# A minibinder for a cyclic nucleotide-binding domain

The target is a cyclic nucleotide-binding domain protein from Desulfobacteraceae. Its site combines a helical surface, rich in methionine and other nonpolar residues, with neighbouring loops.

Target sequence: MNLCRADETMERQSQKSIIEQNLDILRGIPAFHQLDYDILSLFALVADRRKYTQGETIFSRGDLLYTAFIIIQGEVELFLGTQDEKNSLERLGPGNFFGYMALLAEIQFNVGACALCDCELLTLDRDNFRKVMVRYPESCIVIVEKLIQARMKRMDFHMDLLLKT

The starting design is an 87-residue minibinder: MSKKEEIVEALFEFLEEFFNELGIGVVDISVDEKVEELEEFLKEYSSKEDIYNELKSKGIDKNAKSLADDLFEFAKEEMKELNELRK

Computed backbone of the complex, before any changes:
């Protein structure tokens, strides 16, 4: 019997389930830091994945969004204006969470988002987010607060950039 | 509908109204119109205590003071941003 497990260990690591991968990604999001494993597991279960090719639009200004995004791989550009006359605001890489205000309310965004390269994004839609929150109402209030705090930090950052130019 | 469902739905219904009144969910109104709407909102919610009392009236009490503080600060930051954009 072969008792060496090196090949099996590497295969297990390379064969993590999608849900386990989603859980690891979600655990790295500051707004979800310290959340109960049960809550994160439900988010990981209901999350979906979307692939984008270089230059593909993720959403445009004025689109009605129902989905928040986490970058698994690749880079996303947030911009003002249209795709043809865009003013770049920010480039986001892996681990970044954006569009999450759509989880809190039905809103149109003032910015567009596009893939700068081939990307894979984790997605969490508002209906699934709310279904999880119904089971954990005390955690819901905390998560909402963290999302609002995250949004306020970005408001200050973008205002500083606009004022400097 | 369970009590937990009612609390979560009340929270999201409140947030929907809150952000809509701030102009967050609308792209086709002018900055001046957004400022006017936000000024009317802040007359009604002139302090974090006003937001807290509304949350409490909907049964949202635990962590509601911290949330009300953050929502009030969010509204003030939005007004500041809009006023800078009018320049």
């Amino acid at each position: 019997m072969n008792l060496c497990r090196a090949d099996e260990t590497m295969e297990r690591q390379s064969q993590k389930s999608i849900i386990e991968q989603n859980l690891d990604i979600l655990r790295g999001i500051p707004a979800f830091h310290q959340l109960d494993y049960d809550i994160l597991s439900l988010f990981a279960l209901v999350a979906d994945r979307r692939k984008y090719t270089q230059g593909e639009t993720i959403f445009s200004r004025g689109d009605l969004l129902y989905t928040a995004f986490i970058i698994i791989q690749g880079e996303v550009e947030l911009f003002l204006g249209t795709q043809d006359e865009k003013n770049s605001l920010e480039r986001l890489g892996p681990g970044n969470f954006f569009g999450y205000m759509a989880l809190l309310a039905e809103i149109q965004f003032n910015v567009g988002a596009c893939a700068l390269c081939d990307c894979e994004l984790l997605t969490l839609d508002r209906d699934n987010f709310r279904k999880v929150m119904v089971r954990y109402p005390e955690s819901c209030i905390v998560i909402v607060e963290k999302l609002i705090q995250a949004r306020m930090k970005r408001m200050d950052f973008h205002m500083d950039l606009l004022l400097k130019t | 509908m369970s009590k937990k469902e009612e609390i979560v739905e009340a929270l999201f219904e409140f947030l929907e109204e809150f952000f809509n009144e701030l102009g967050i969910g609308v792209v086709d109104i002018s900055v001046d119109e957004k400022v006017e709407e936000l000024e009317e909102f802040l007359k009604e919610y002139s302090s974090k205590e006003d937001i807290y009392n509304e949350l409490k009236s909907k049964g949202i009490d635990k962590n509601a003071k911290s949330l009300a503080d953050d929502l009030f600060e969010f509204a003030k930051e939005e007004m500041k941003e809009l006023n800078e954009l009018r320049k």

All structures and binding changes here come from a model's assessment of predicted interfaces, not from measurement. Each round makes substitutions in the incumbent, the best design so far.

## The binder's loop and helix 4

With V27H/N63V in place in round 1, predicted binding is far weaker than for the incumbent. The binder's V27 lies against target G62 and Q108, its backbone hydrogen-bonded to target R61; histidine keeps only Q108. V63 packs on target I141, which N63 only grazes, but binder I60 loses that contact and G25 loses its backbone bond to Q108. A disturbed loop may be responsible, though neither substitution is tested alone.

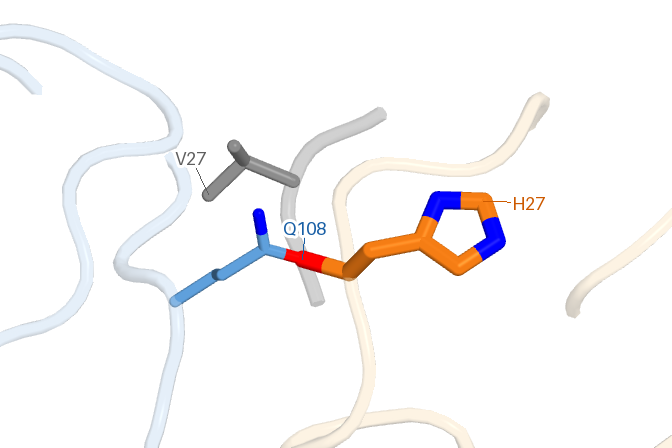
V27H beside target Q108, the old binder laid onto the new pose, with the old side chain gray, the new one orange and target residues blue. The close-ups each come from a single predicted structure, whose polar contacts are dashed; only those that persist from model to model count as bonds in the text.

On I24M/E84V, in round 2, predicted binding improves, and this design becomes the incumbent. In the loop, M24 packs on target I107, which isoleucine hardly reaches, and replaces G25 as backbone partner to target Q108. On helix 4, E84 meets only target M159, whereas valine also reaches L162 and L163, a nonpolar patch that plausibly suits it better than a carboxylate. Either substitution could supply the gain.

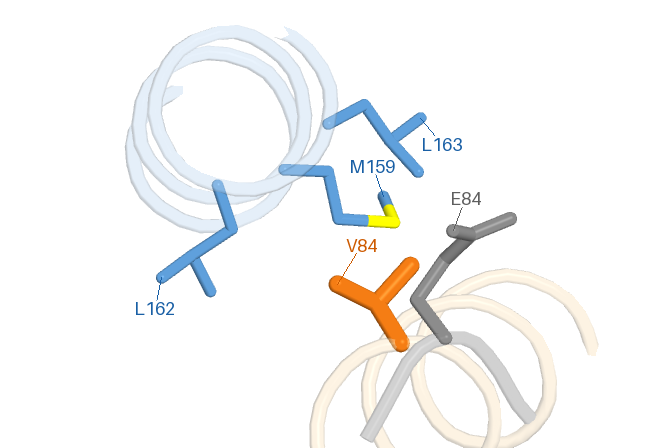
E84V with target M159, L162 and L163, the old binder laid onto the new pose.

## The faces of helices 1 and 4

After E16Y/F74M in round 3, the binder is predicted to hold the target more loosely than the incumbent does. Tyrosine gives up E16's hydrogen bond to the backbone of target E106 and only brushes the surface. F74 spans target M101, I148, R151, M152 and M155, while methionine retains just I148 and M152. A broad ring may fill this hollow better than a flexible chain, although the two losses cannot be separated.

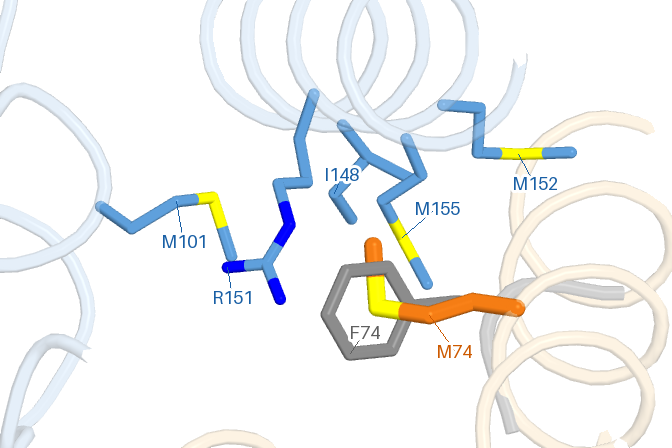
F74M amid target M101, I148, R151, M152 and M155.

In a word, the prediction for K4L/K62R in round 4 is neutral. Leucine rests on target P137 as lysine does, and R62 forms a salt bridge with target E138, which the incumbent's K62 scarcely meets. Solvent may weaken such an ion pair; the incumbent stays.

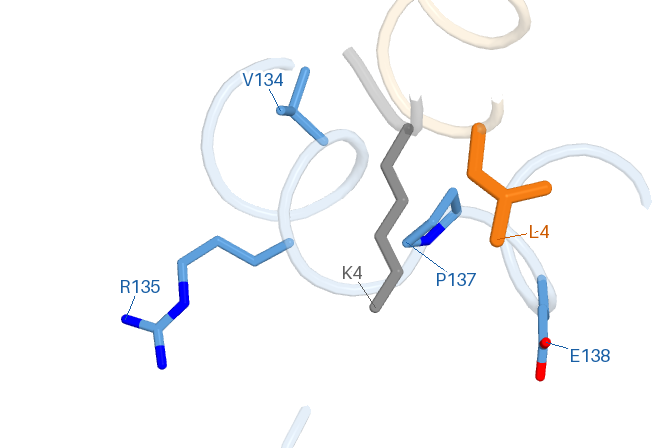
K4L near target V134, R135, P137 and E138.

With L71Y/E81Q in round 5, modelled binding is far weaker than the incumbent's. Glutamine loses E81's salt bridge to target R151 and most of its packing on M155 and M159. Y71 still meets target I148, as leucine does, but binder E73 and E77 lose contact with target M152. The bulkier ring may displace helix 4, compounding the losses at 81.

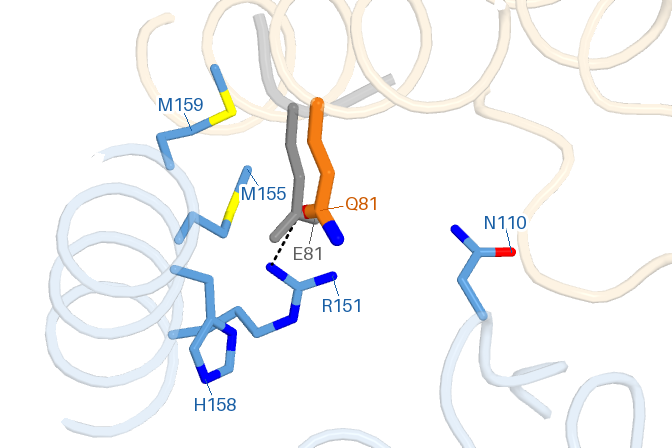
E81Q near target N110, R151, M155, H158 and M159.

As for L11W/L71E in round 6, predicted binding suffers severely. The incumbent's leucines pack on target I141 and I148, respectively, but the variant cannot be placed reliably, so its contacts are unknown. Tryptophan may be too large, or a charge against I148 too costly.

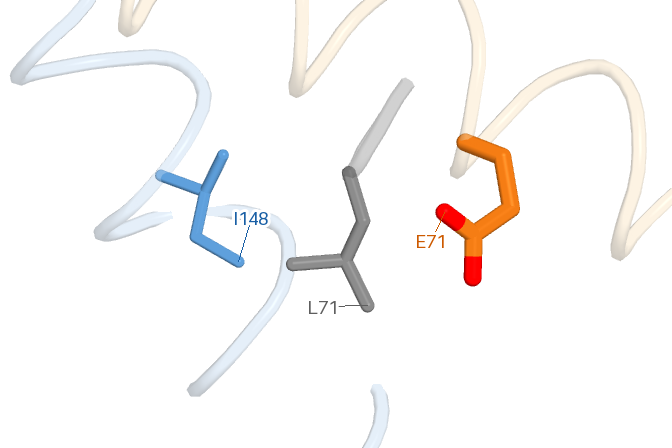
L71E beside target I148, the variant laid onto the earlier design's pose.

## Helix 4 along the methionine patch

After V27G/E77I in round 7, the binder is expected to hold on about as tightly as the incumbent. Glycine exchanges valine's packing on target L64 for a backbone hydrogen bond to Q108. I77 removes a negative charge near target D156 and adds M155 to the existing M152 contact. The chemistry looks suitable, yet the pair brings no gain and is not kept.

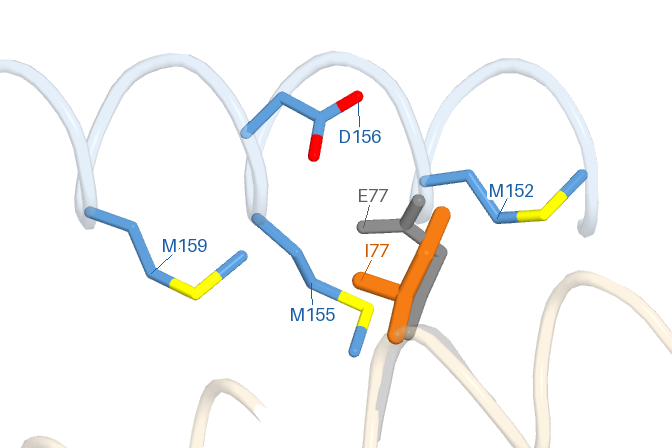
E77I with target M152, M155, D156 and M159.

The computed verdict on E77I/L85E in round 8 is also neutral. I77 makes the same contacts, while E85 abandons leucine's packing on target L80 and N110 and finds no lasting partner. Either both positions matter little or their effects cancel.

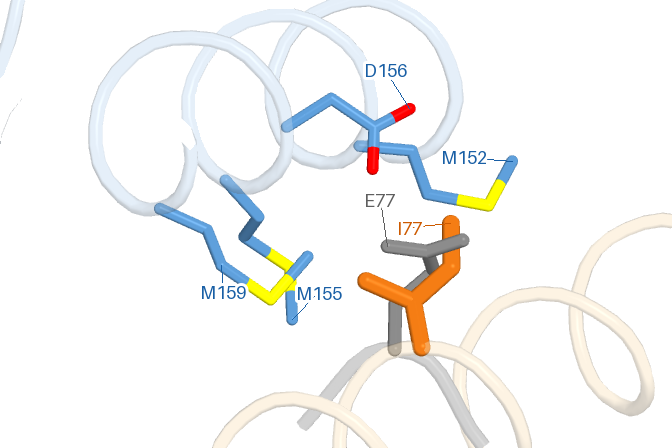
E77I, here paired with L85E, near target M152, M155, D156 and M159.

With D70T/E81Y in round 9, predicted binding is stronger, and the variant becomes the incumbent. D70 holds a negative charge near target E145. Threonine hydrogen-bonds to that glutamate, keeps the bond to target Q149 and packs on I148. Y81 gives up the salt bridge to target R151 but still covers M155 and M159, unlike the earlier glutamine. Relief of repulsion and a ring against methionines are both plausible causes.

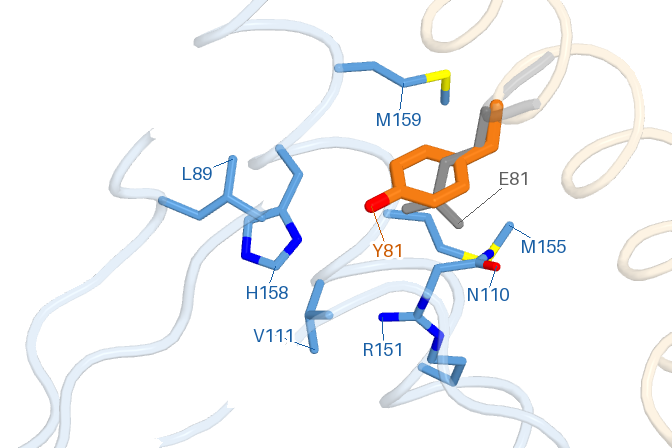
E81Y among target L89, N110, V111, R151, M155, H158 and M159.

## Helix 1 and its neighbours

In the case of E16I/N63W, round 10, modelled binding is essentially unaffected. Isoleucine keeps the contact with target A105 but loses E16's hydrogen bond to E106 and the salt bridges it now makes with R126 and R130. W63 extends asparagine's contact from target I141 to E138. Unless that compensates, E16's polar bonds are dispensable, which casts suspicion on F74M in round 3.

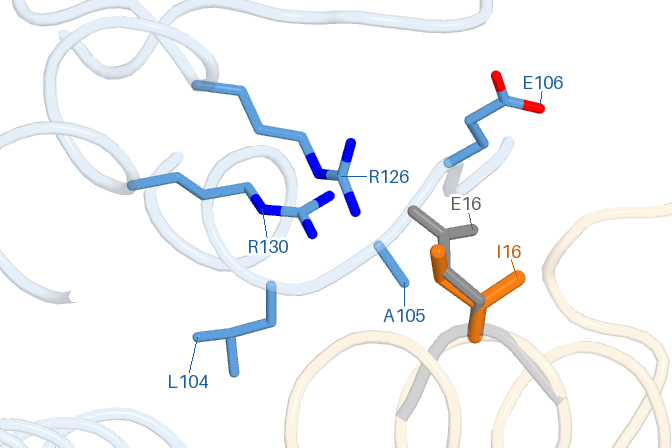
E16I near target L104, A105, E106, R126 and R130.

After L11F/D28N in round 11, the predicted hold is about as tight as the incumbent's. F11 adds target V144 to leucine's contacts with C140 and I141, while binder I7 and V8 lose some packing. Residue 28 only skims target Q108 in either form. Position 11 apparently accepts a modest ring without profiting from it.

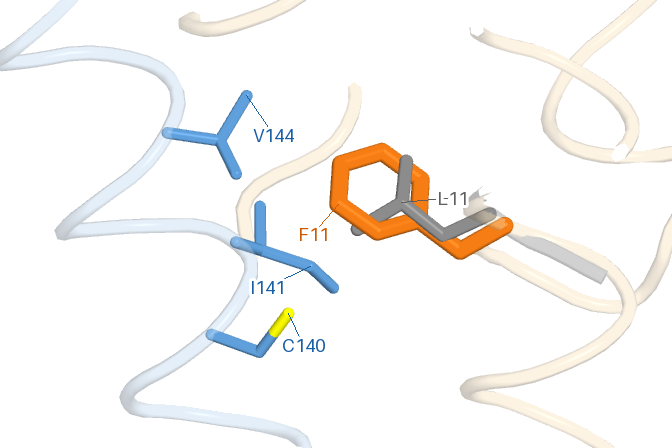
L11F against target C140, I141 and V144.

## The loop and the ends of the long helices

For M24L/E77K in round 12, the prediction comes down to neutral. Leucine preserves methionine's packing on target I107 and its backbone bond to Q108. K77 turns repulsion from target D156 into a salt bridge while still lying along M152, M155 and M159. As with isoleucine, no benefit appears, suggesting that charge at 77 matters little.

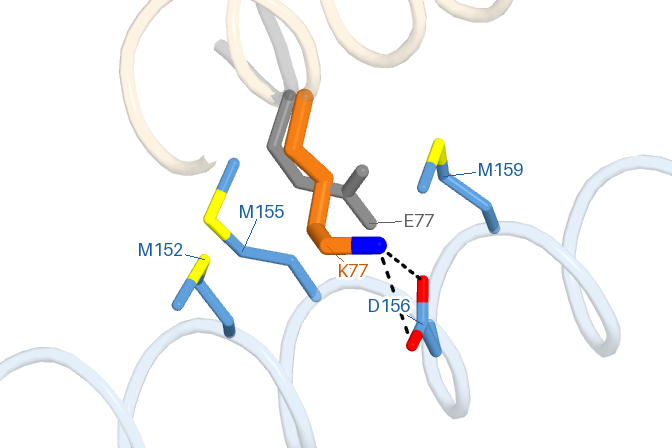
E77K with target M152, M155, D156 and M159.

With M24L/Y81F in round 13, computed binding is about the same as the incumbent's. L24 retains target I107, though here without the backbone bond. F81 covers target M155 and M159 as tyrosine does, so the hydroxyl seems unnecessary.

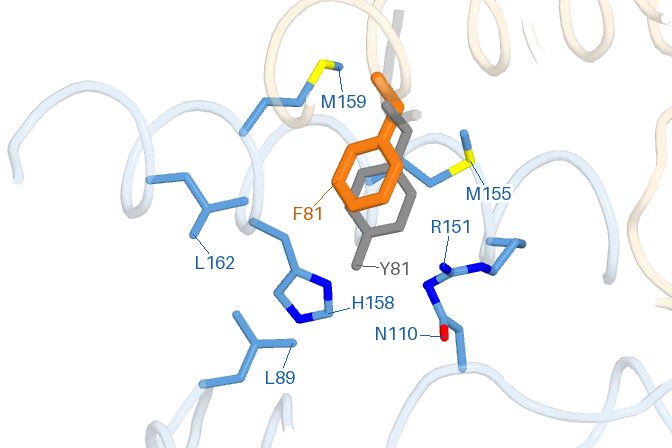
Y81F among target L89, N110, R151, M155, H158, M159 and L162.

Turning to F12V/E78M in round 14, predicted binding barely changes. Valine loses F12's packing on target F129, R130 and C140, while M78 settles on target M155, which glutamate only grazes. A gain may offset a loss, but the contacts do not establish why removing so large a ring is tolerated.

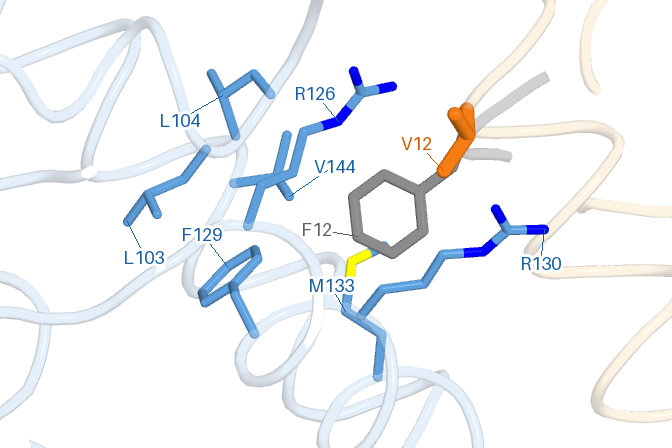
F12V near target L103, L104, R126, F129, R130, M133 and V144.

After M24L/Y81L in round 15, the binder is predicted to hold on about as tightly as the incumbent. L24 again keeps target I107 without the backbone bond, and L81 takes over tyrosine's packing on target M155 and M159. Nonpolar bulk, aromatic or not, appears sufficient there.

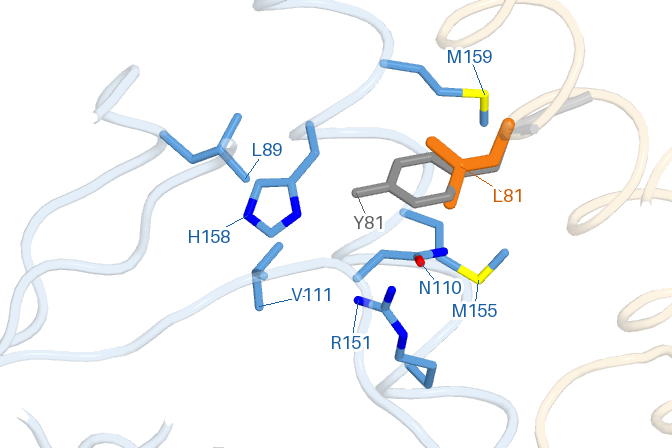
Y81L among target L89, N110, V111, R151, M155, H158 and M159.

## The whole interface

The best design is that of round 9, which carries I24M/D70T/E81Y/E84V and is predicted to bind better than the start, with a confidently modelled interface.

Final sequence: MSKKEEIVEALFEFLEEFFNELGMGVVDISVDEKVEELEEFLKEYSSKEDIYNELKSKGIDKNAKSLADTLFEFAKEEMKYLNVLRK

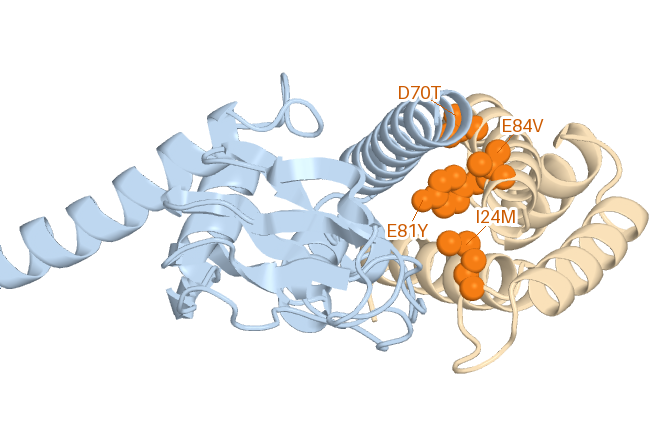
The final complex, target pale blue and binder pale orange, with side chains that differ from the start as orange spheres.

The predictions favor a largely nonpolar face on helix 4: binder L71 against target I148, F74 in the methionine-lined hollow, tyrosine, phenylalanine or leucine at 81 over M155 and M159, and valine at 84 beside L162 and L163. They favor a small, uncharged hydrogen-bonding residue at 70, facing target E145 and Q149. Elsewhere, methionine or leucine at 24 suits target I107, and leucine or phenylalanine at 11 suits I141. Because substitutions come in pairs, these assignments remain inferences.

New salt bridges from binder positions 62 and 77 bring no predicted gain. The changes to avoid are tyrosine or glutamate at 71 and loss of the ring at 74, with caution also over their partners L11W, E16Y and E81Q, and over V27H/N63V.